# Antibody mutations at the interface with a YabP/YqfC family sporulation protein

The target was a YabP/YqfC family sporulation protein from unclassified Oscillospiraceae.

Target sequence: MKHKISDSLRLPSDLTRGDMLVSVTGRHEIFVENYKGIIEYTDCRIMLSGKSGSVLLLGKGLSVVYYTGDEMKVEGTLDNICFLE

Starting antibody Fv, numbered sequentially along each chain: VH: EVQLVQSGAEVKKPGESLNISCKASGYSFTKYLIAWVRQLPGKGLEWMGIISPRRSRTRYSPSFQGQVTISADKSISTAYLQWRSLKASDSAVYYCARIEIVDKSLDLWGRGTLVTVSS VL: QSVLTQPPSVSGAPGQRVTISCAGSSSNDFESNDVYWYQQLPGTAPKLLIYGNDKRPSGVPDRFSGSKSGTSASLAITGLQAEDEADYYCQSLYSKGGITDVFGTGTKVTVL

Folding the sequences together gives this model.
Amino acid sequence: MKHKISDSLRLPSDLTRGDMLVSVTGRHEIFVENYKGIIEYTDCRIMLSGKSGSVLLLGKGLSVVYYTGDEMKVEGTLDNICFLE
Amino acid sequence: EVQLVQSGAEVKKPGESLNISCKASGYSFTKYLIAWVRQLPGKGLEWMGIISPRRSRTRYSPSFQGQVTISADKSISTAYLQWRSLKASDSAVYYCARIEIVDKSLDLWGRGTLVTVSS
Amino acid sequence: QSVLTQPPSVSGAPGQRVTISCAGSSSNDFESNDVYWYQQLPGTAPKLLIYGNDKRPSGVPDRFSGSKSGTSASLAITGLQAEDEADYYCQSLYSKGGITDVFGTGTKVTVL
């Protein structure tokens, strides 16, 4: 499920630095890895904290469909991804 | 008045189908997820799966994948746990619980539905 | 499969302090995840007692406290009362591979 990082032969930076990874399929499926916490959760805004910054998902009908402690899948219509300090 | 109201106790025979319900009131049903938790007689709590009522998307524990069906009807704020064919080993209390997403806590629980399956 | 191990039982006299341990695996998943505690009084549904390792929901007395260090978490009950006699479950999320939430094995608290 981590197409952006599967190109690395040595396992990529998310395993060594813990960077938050956001994978988007179309504009309707969002898979997030290495998040640390959920700061905000509404149907139009989901804000996640990571090791060194935050990610804000903006859209319509956003809903977490499952999660673990550091991975989640979000469905809905994604309008913007904002990377924040 | 914020509550989850579960359907009443069931006495069934092996092979019968069953649909038990969990109706939410007093809060915005689609803002939260619903978990189902099994408690076998004299045993601990077992997570079965979750549903996002807004999108009717489910995630099952591997132990329960294919064993039950979790669904929801957001027009009546109700989640369901369904068996196509009950087994005696399904005798248990089944809880629904609300997941508060930010804290990831099961912050509101139904009273449980006792299911007894015997020949 | 990830397992959260709790002692099967603990006991104390009224007024005493008891602690309940919750041991995760040595994987990094337990260390990175919050621990939750639920109280189940006899014949009733579980109730959230502690979330986020050490936070109490409104209505939970401050004699209940949680902590987490490394691969272990602990629930402490001070000033033990007869009404505290119940089963207690820890819970955490297993992070990698989309693995399910895991409840601890449960601890029966007996008030002597």

All structures and binding effects were predicted by computer, and none was measured.

## The loops around target Tyr35 and Tyr67

Trial 1 combined heavy-chain K104V with light-chain L93N/Y94R/G98S, and the predicted effect was strongly negative. In CDR-H3, Lys104 had lain against target Tyr35, Ile38 and Tyr67 while hydrogen-bonding to Tyr35 and the Gly69 backbone, bonds that a valine side chain cannot make. In CDR-L3, Leu93 had covered target Tyr67 to Gly69. The variant could not be placed reliably, and no single mutation could be blamed.

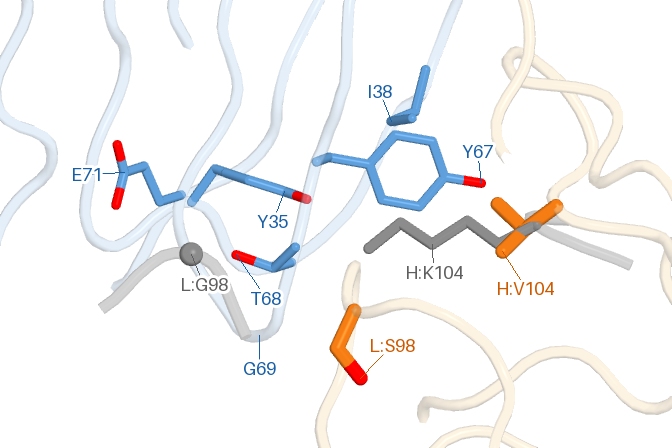
Heavy-chain K104V and light-chain G98S near target Tyr35, Tyr67 and Thr68, with old side chains gray, new ones orange and target residues blue. Only one of the repeated predictions is pictured each time, with dashes for its possible hydrogen bonds; the description keeps to bonds found in a majority of the models.

In trial 2, heavy-chain L33W/R54H/I99E/I101F came out far behind the starting design in the prediction. Leu33 (CDR-H1) and Ile99 (CDR-H3) had rested on target Tyr67, Ile101 (CDR-H3) on Tyr41, and Arg54 (CDR-H2) had formed a salt bridge with Asp43. No dependable complex emerged, perhaps because bulk and charge disrupted these contacts.

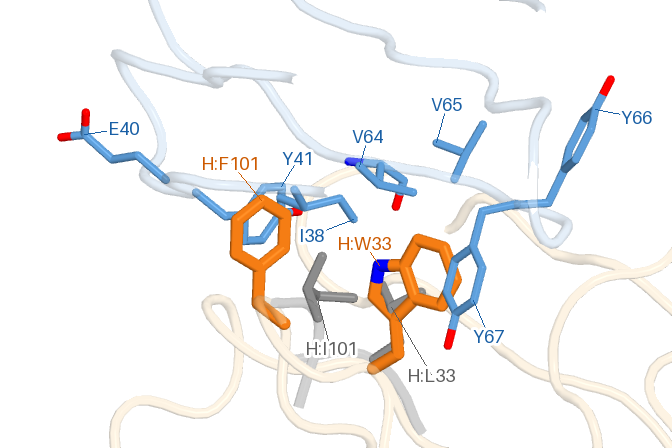
Heavy-chain I101F/L33W, overlaid on the earlier pose, near target Tyr41 and Tyr67.

Light-chain G97N, in trial 3, left the prediction essentially unchanged and was not kept. Neither glycine nor asparagine at this CDR-L3 position made lasting contact with the target.

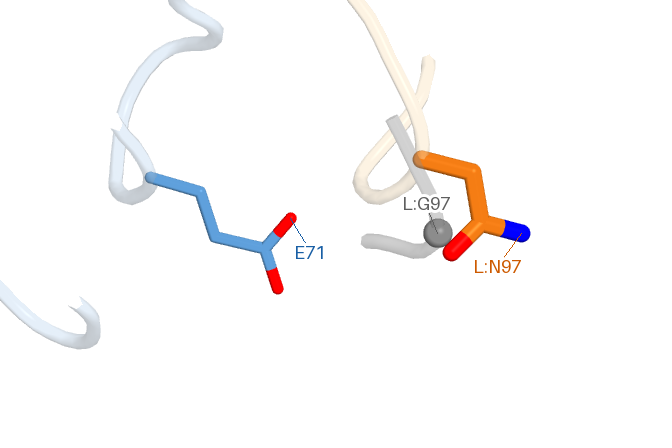
Light-chain G97N with target Glu71.

Trial 4 tested heavy-chain K104M alone, with a large negative predicted effect. The binding arrangement became uncertain. Methionine has much of lysine's length and flexibility but lacks its charged amine, suggesting that the hydrogen bonds to target Tyr35 and Gly69 mattered.

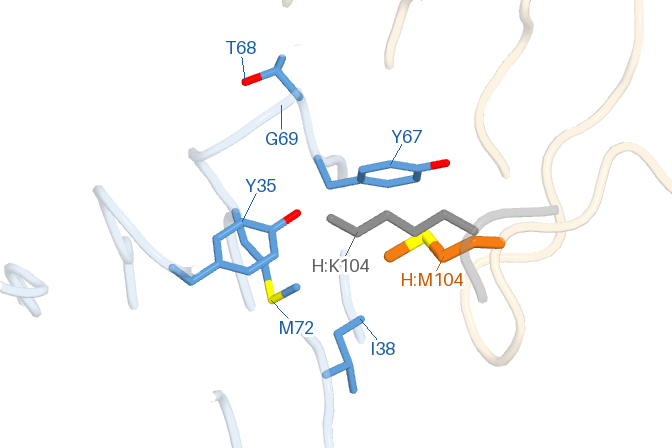
Heavy-chain K104M near target Tyr35, Tyr67 and Gly69.

Heavy-chain R55A/I101E/K104I with light-chain N33Y fell far behind in the prediction in trial 5. The variant, whose placement was unresolved, again lacked the Lys104 amine. It also put a charge where Ile101 had met target Tyr41 and removed Arg55 (CDR-H2), which had bonded to the target Gly61 backbone.

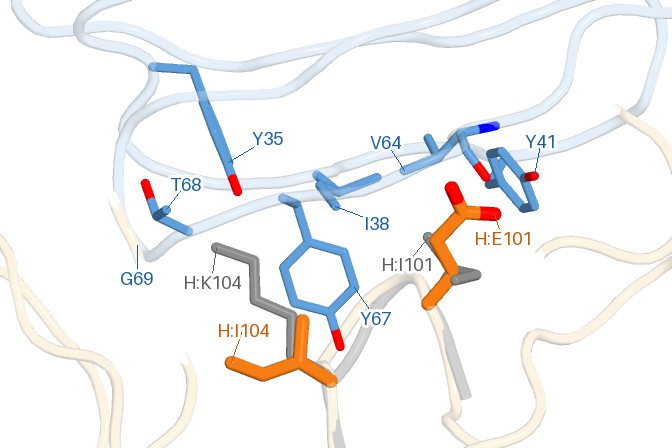
Heavy-chain I101E/K104I, overlaid on the earlier pose, near target Tyr35, Ile38 and Tyr41.

For trial 6, heavy-chain L33I/R59E/K104M with light-chain N33Q, the predicted effect was again strongly negative. R59E reversed the charge of a CDR-H2 residue lying against target Tyr66, but no trustworthy complex was available to show the consequences. K104M alone had already produced a large loss.

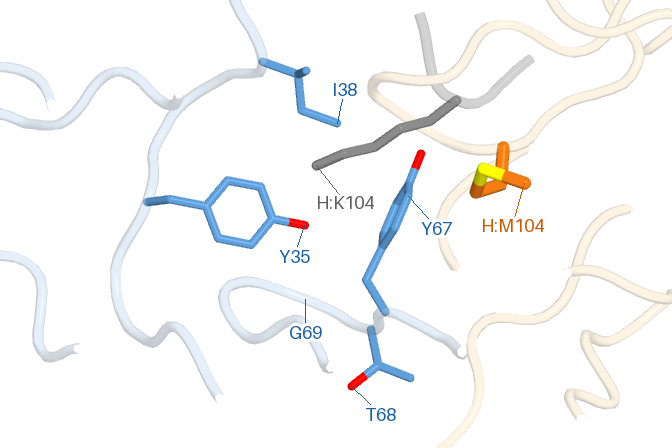
Heavy-chain K104M near target Tyr35, Ile38 and Tyr67.

## The loops facing target Glu75 and Asp70

Trial 7 paired heavy-chain R57H with light-chain T100S and came out ahead in the prediction, becoming the running best. In CDR-H2, His57 retained arginine's contacts with target Val65 and Glu75 but exchanged the Glu75 salt bridge for a hydrogen bond. Heavy-chain Leu33 now reached target Val64, and Arg54 bonded to Tyr41. The compact ring may have let the loop settle closer, although T100S, in CDR-L3 and without persistent target contact, could also have contributed.

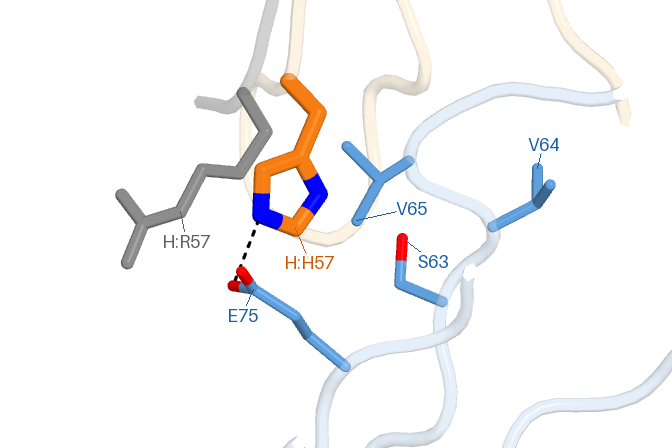
Heavy-chain R57H beside target Val65 and Glu75.

The predicted effect of light-chain S32K in trial 8 was positive, and it was carried forward. This CDR-L1 serine had made no stable target contact, whereas the longer, positively charged lysine formed a salt bridge with target Asp70. That pairing plausibly explained the gain, together with firmer contact between light-chain Leu93 and target Thr68.

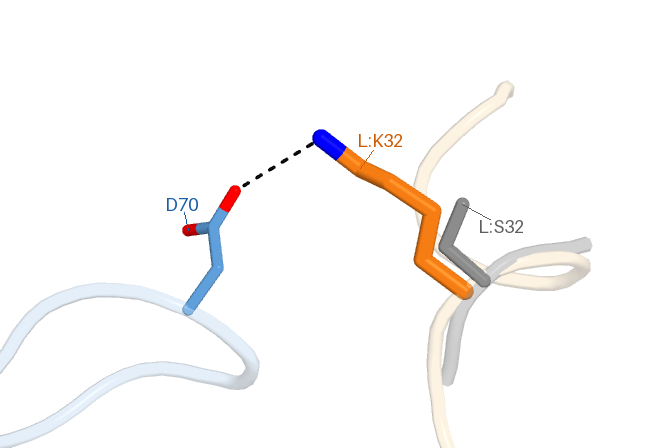
Light-chain S32K with target Asp70.

## The loops along the target's strands and Gly69 turn

In trial 9, heavy-chain R54P/V102A/K104R with light-chain G98D came out behind the running best in the prediction. Pro54 lost arginine's contacts with target Tyr41, Asp43 and Leu62, and the small Ala102 in CDR-H3 only grazed Ile38. Arg104 bonded to the target Tyr67 backbone but no longer engaged Tyr35 or Ile38, so retaining the charge did not preserve lysine's fit. Asp98, in CDR-L3, stayed clear of the target.

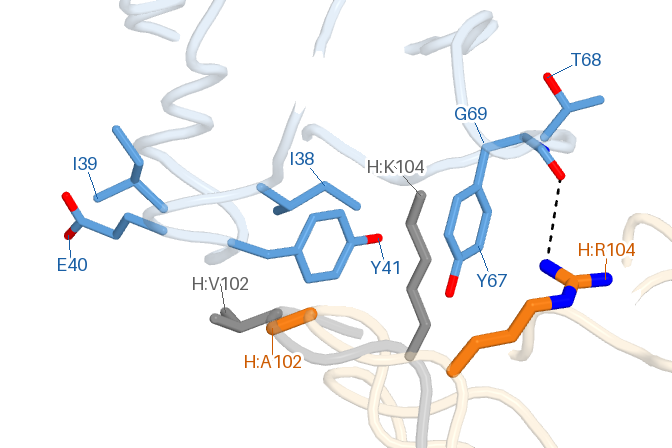
Heavy-chain K104R/V102A near target Ile38 and Tyr67.

Trial 10, heavy-chain K104L with light-chain L93P, had a strongly negative predicted effect. It removed both the Lys104 amine and the Leu93 side chain that had lain on target Tyr67 and Thr68. With no reliable complex, their contributions could not be separated.

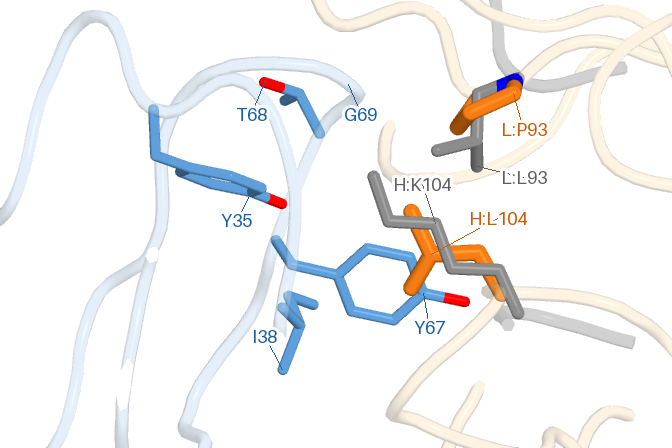
Heavy-chain K104L and light-chain L93P near target Tyr35, Tyr67 and Thr68.

The prediction put trial 11, heavy-chain L33M/R59Y with light-chain N33D/S95I, far behind. Met33 only brushed target Val64 and Tyr67, where leucine had fitted closely, and Ile95 in CDR-L3 loosened serine's contact with Thr68. Tyr59 still met target Tyr66, and Asp33 remained marginal, but heavy-chain Ile101 slipped from Val64 and Tyr67. The loss probably reflected looser hydrophobic packing overall.

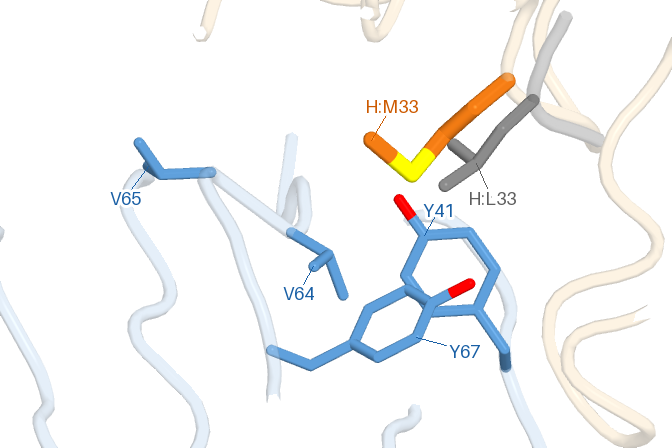
Heavy-chain L33M near target Val64 and Tyr67.

Heavy-chain K31G with light-chain N33Y/L93P/D101A came out ahead in the prediction in trial 12, giving a new running best. The larger Tyr33 in CDR-L1 settled against target Gly69, which asparagine had only skimmed, while Pro93 gave up leucine's hold on Tyr67 and Thr68. Heavy-chain Ile50 and Ile99 gained contact with target Tyr67, and Ile101 with Ile38, although contacts with Val64 were lost. Gly31 (CDR-H1) and Ala101 (CDR-L3) had little or no target contact, like their predecessors. No mutation could be credited alone, but N33Y and L93P were evidently tolerated here, with Lys104 intact.

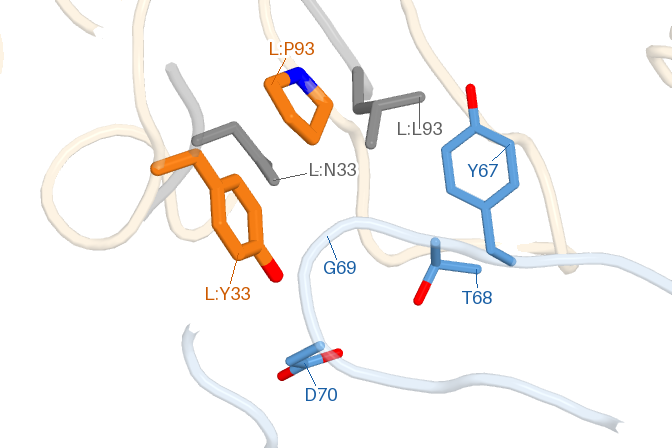
Light-chain N33Y/L93P near target Tyr67, Thr68 and Gly69.

## The CDR-H2, CDR-H3 and CDR-L3 contacts

Trial 13 introduced heavy-chain H57W/R59M and light-chain I99Y/S100D, and the predicted effect was sharply negative. His57 had bonded to target Glu75, Arg59 had rested on Tyr66, and Ser100 had by now acquired a hydrogen bond to the Tyr67 backbone. Larger rings and a new negative charge may have disturbed these sites, but the model found no convincing arrangement.

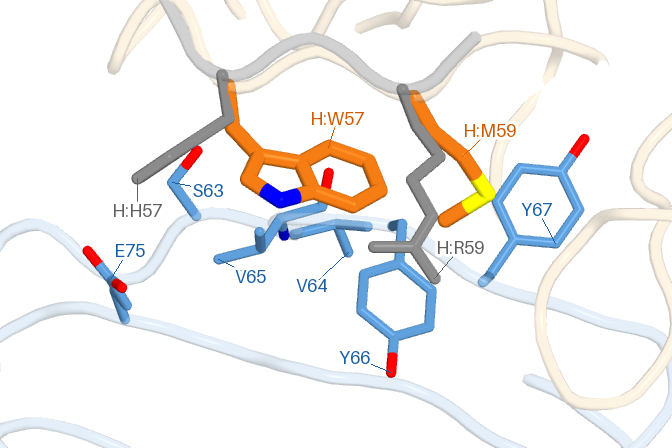
Heavy-chain H57W/R59M, overlaid on the earlier pose, near target Val65, Tyr66 and Glu75.

In trial 14, heavy-chain K104L with light-chain I99E trailed far behind in the prediction. Leu104 kept contact with target Tyr67 but lost Ile38 and the bonds to Tyr35 and Gly69. Glu99 in CDR-L3, like isoleucine, stayed at the fringe of target Tyr67 and Thr68.

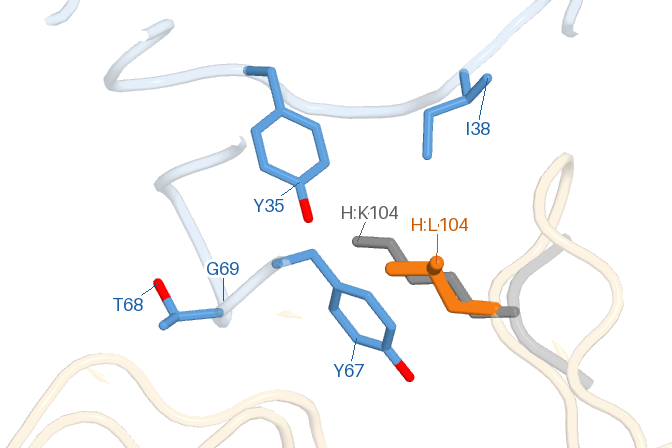
Heavy-chain K104L near target Tyr35, Ile38 and Tyr67.

Trial 15 isolated heavy-chain K104L, whose predicted effect was also strongly negative. Leucine lay against target Ile38 and Tyr67 but lost lysine's hydrogen bonds, so hydrophobic contact was apparently insufficient. As in trial 14, heavy-chain Arg54, Arg55 and Val102 lost contacts with target Tyr41, Glu75 and Ile39, respectively, suggesting that Lys104 helped position the wider interface.

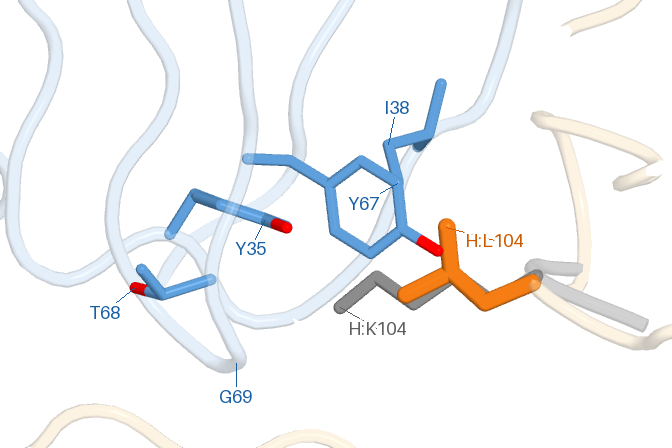
Heavy-chain K104L beside target Tyr35, Ile38, Tyr67 and Gly69.

Heavy-chain R54V came out behind in the prediction in trial 16. Valine still touched target Ser63 but lost the contact with Asp43 and the hydrogen bonds to Tyr41 and the Leu62 backbone. Heavy-chain Arg55 took over a bond to Ser63 from Ser52. Like proline earlier, valine seemingly lacked the reach and donor groups that suited this polar site.

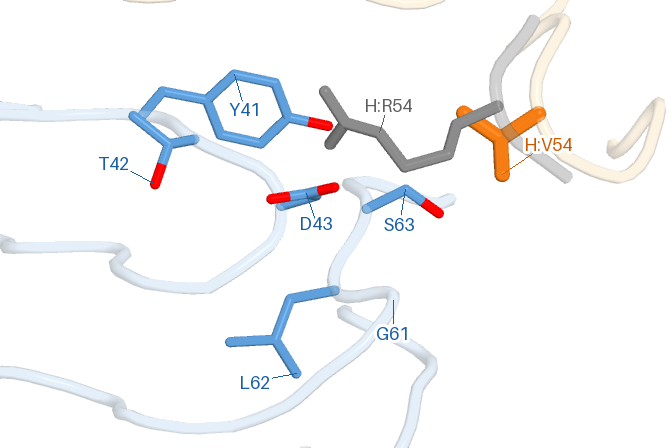
Heavy-chain R54V near target Tyr41, Asp43, Leu62 and Ser63.

The predicted effect of light-chain Y94S in trial 17 was neutral, and it was not adopted. This CDR-L3 residue bonded to target Gly69 backbone to backbone, which serine did equally well, so the ring appeared dispensable.

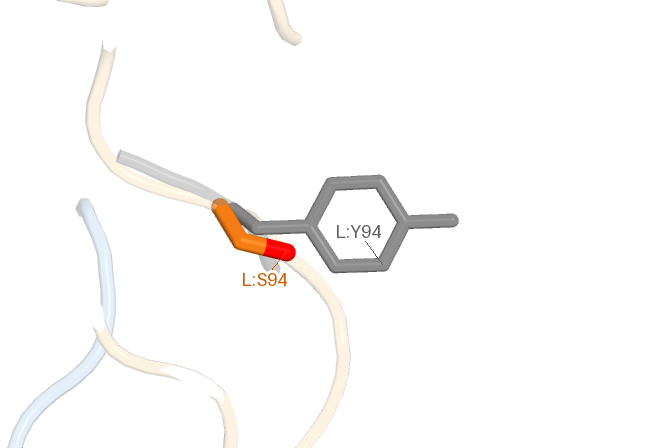
Light-chain Y94S, with no target residue close enough to be drawn.

## The interface as a whole

The best design overall came from trial 12 and was far ahead of the start in the prediction, with a confidently modelled interface. It carried heavy-chain K31G/R57H and light-chain S32K/N33Y/L93P/T100S/D101A.

Final sequence: VH: EVQLVQSGAEVKKPGESLNISCKASGYSFTGYLIAWVRQLPGKGLEWMGIISPRRSHTRYSPSFQGQVTISADKSISTAYLQWRSLKASDSAVYYCARIEIVDKSLDLWGRGTLVTVSS VL: QSVLTQPPSVSGAPGQRVTISCAGSSSNDFEKYDVYWYQQLPGTAPKLLIYGNDKRPSGVPDRFSGSKSGTSASLAITGLQAEDEADYYCQSPYSKGGISAVFGTGTKVTVL

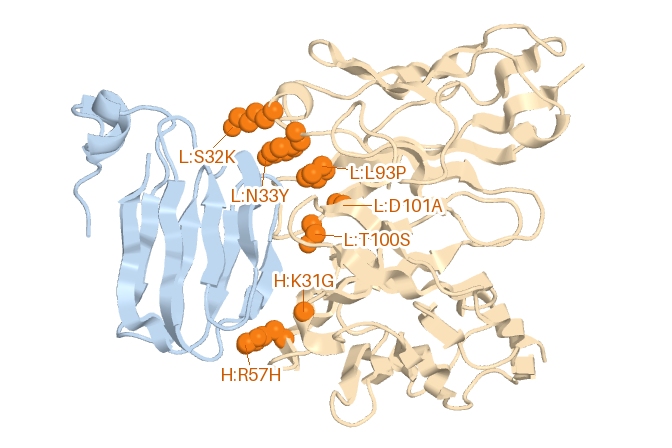
The final complex, with the target pale blue, the antibody pale orange and side chains that differ from the start as orange spheres.

The predictions most clearly favored lysine at heavy-chain 104, with its aliphatic stem against target Ile38 and Tyr67 and its amine bonding to Tyr35 and Gly69. They also favored a long hydrogen-bond donor, arginine, at heavy-chain 54, facing target Tyr41, Asp43 and Leu62.

With less certainty, since these positions changed only in combinations, they favored aliphatic residues at heavy-chain 33, 99, 101 and 102 over target Tyr67 and the Ile38–Tyr41 strand. The same caution applied to histidine at heavy-chain 57 beside target Glu75, tyrosine at light-chain 33 against Gly69, and serine at light-chain 100 beside Tyr67.

Lysine at light-chain 32, near target Asp70, was favored on its own. Its salt bridge was not evident in the final model, however, where light-chain Asp29 lay close to the like-charged Asp70. Light-chain 94 and 97 tolerated the single substitutions tested.

The predictions argued against hydrophobic replacements for heavy-chain Lys104, against shortening Arg54 and, more tentatively, against adding bulk or negative charge to the aliphatic contacts over the target's tyrosines.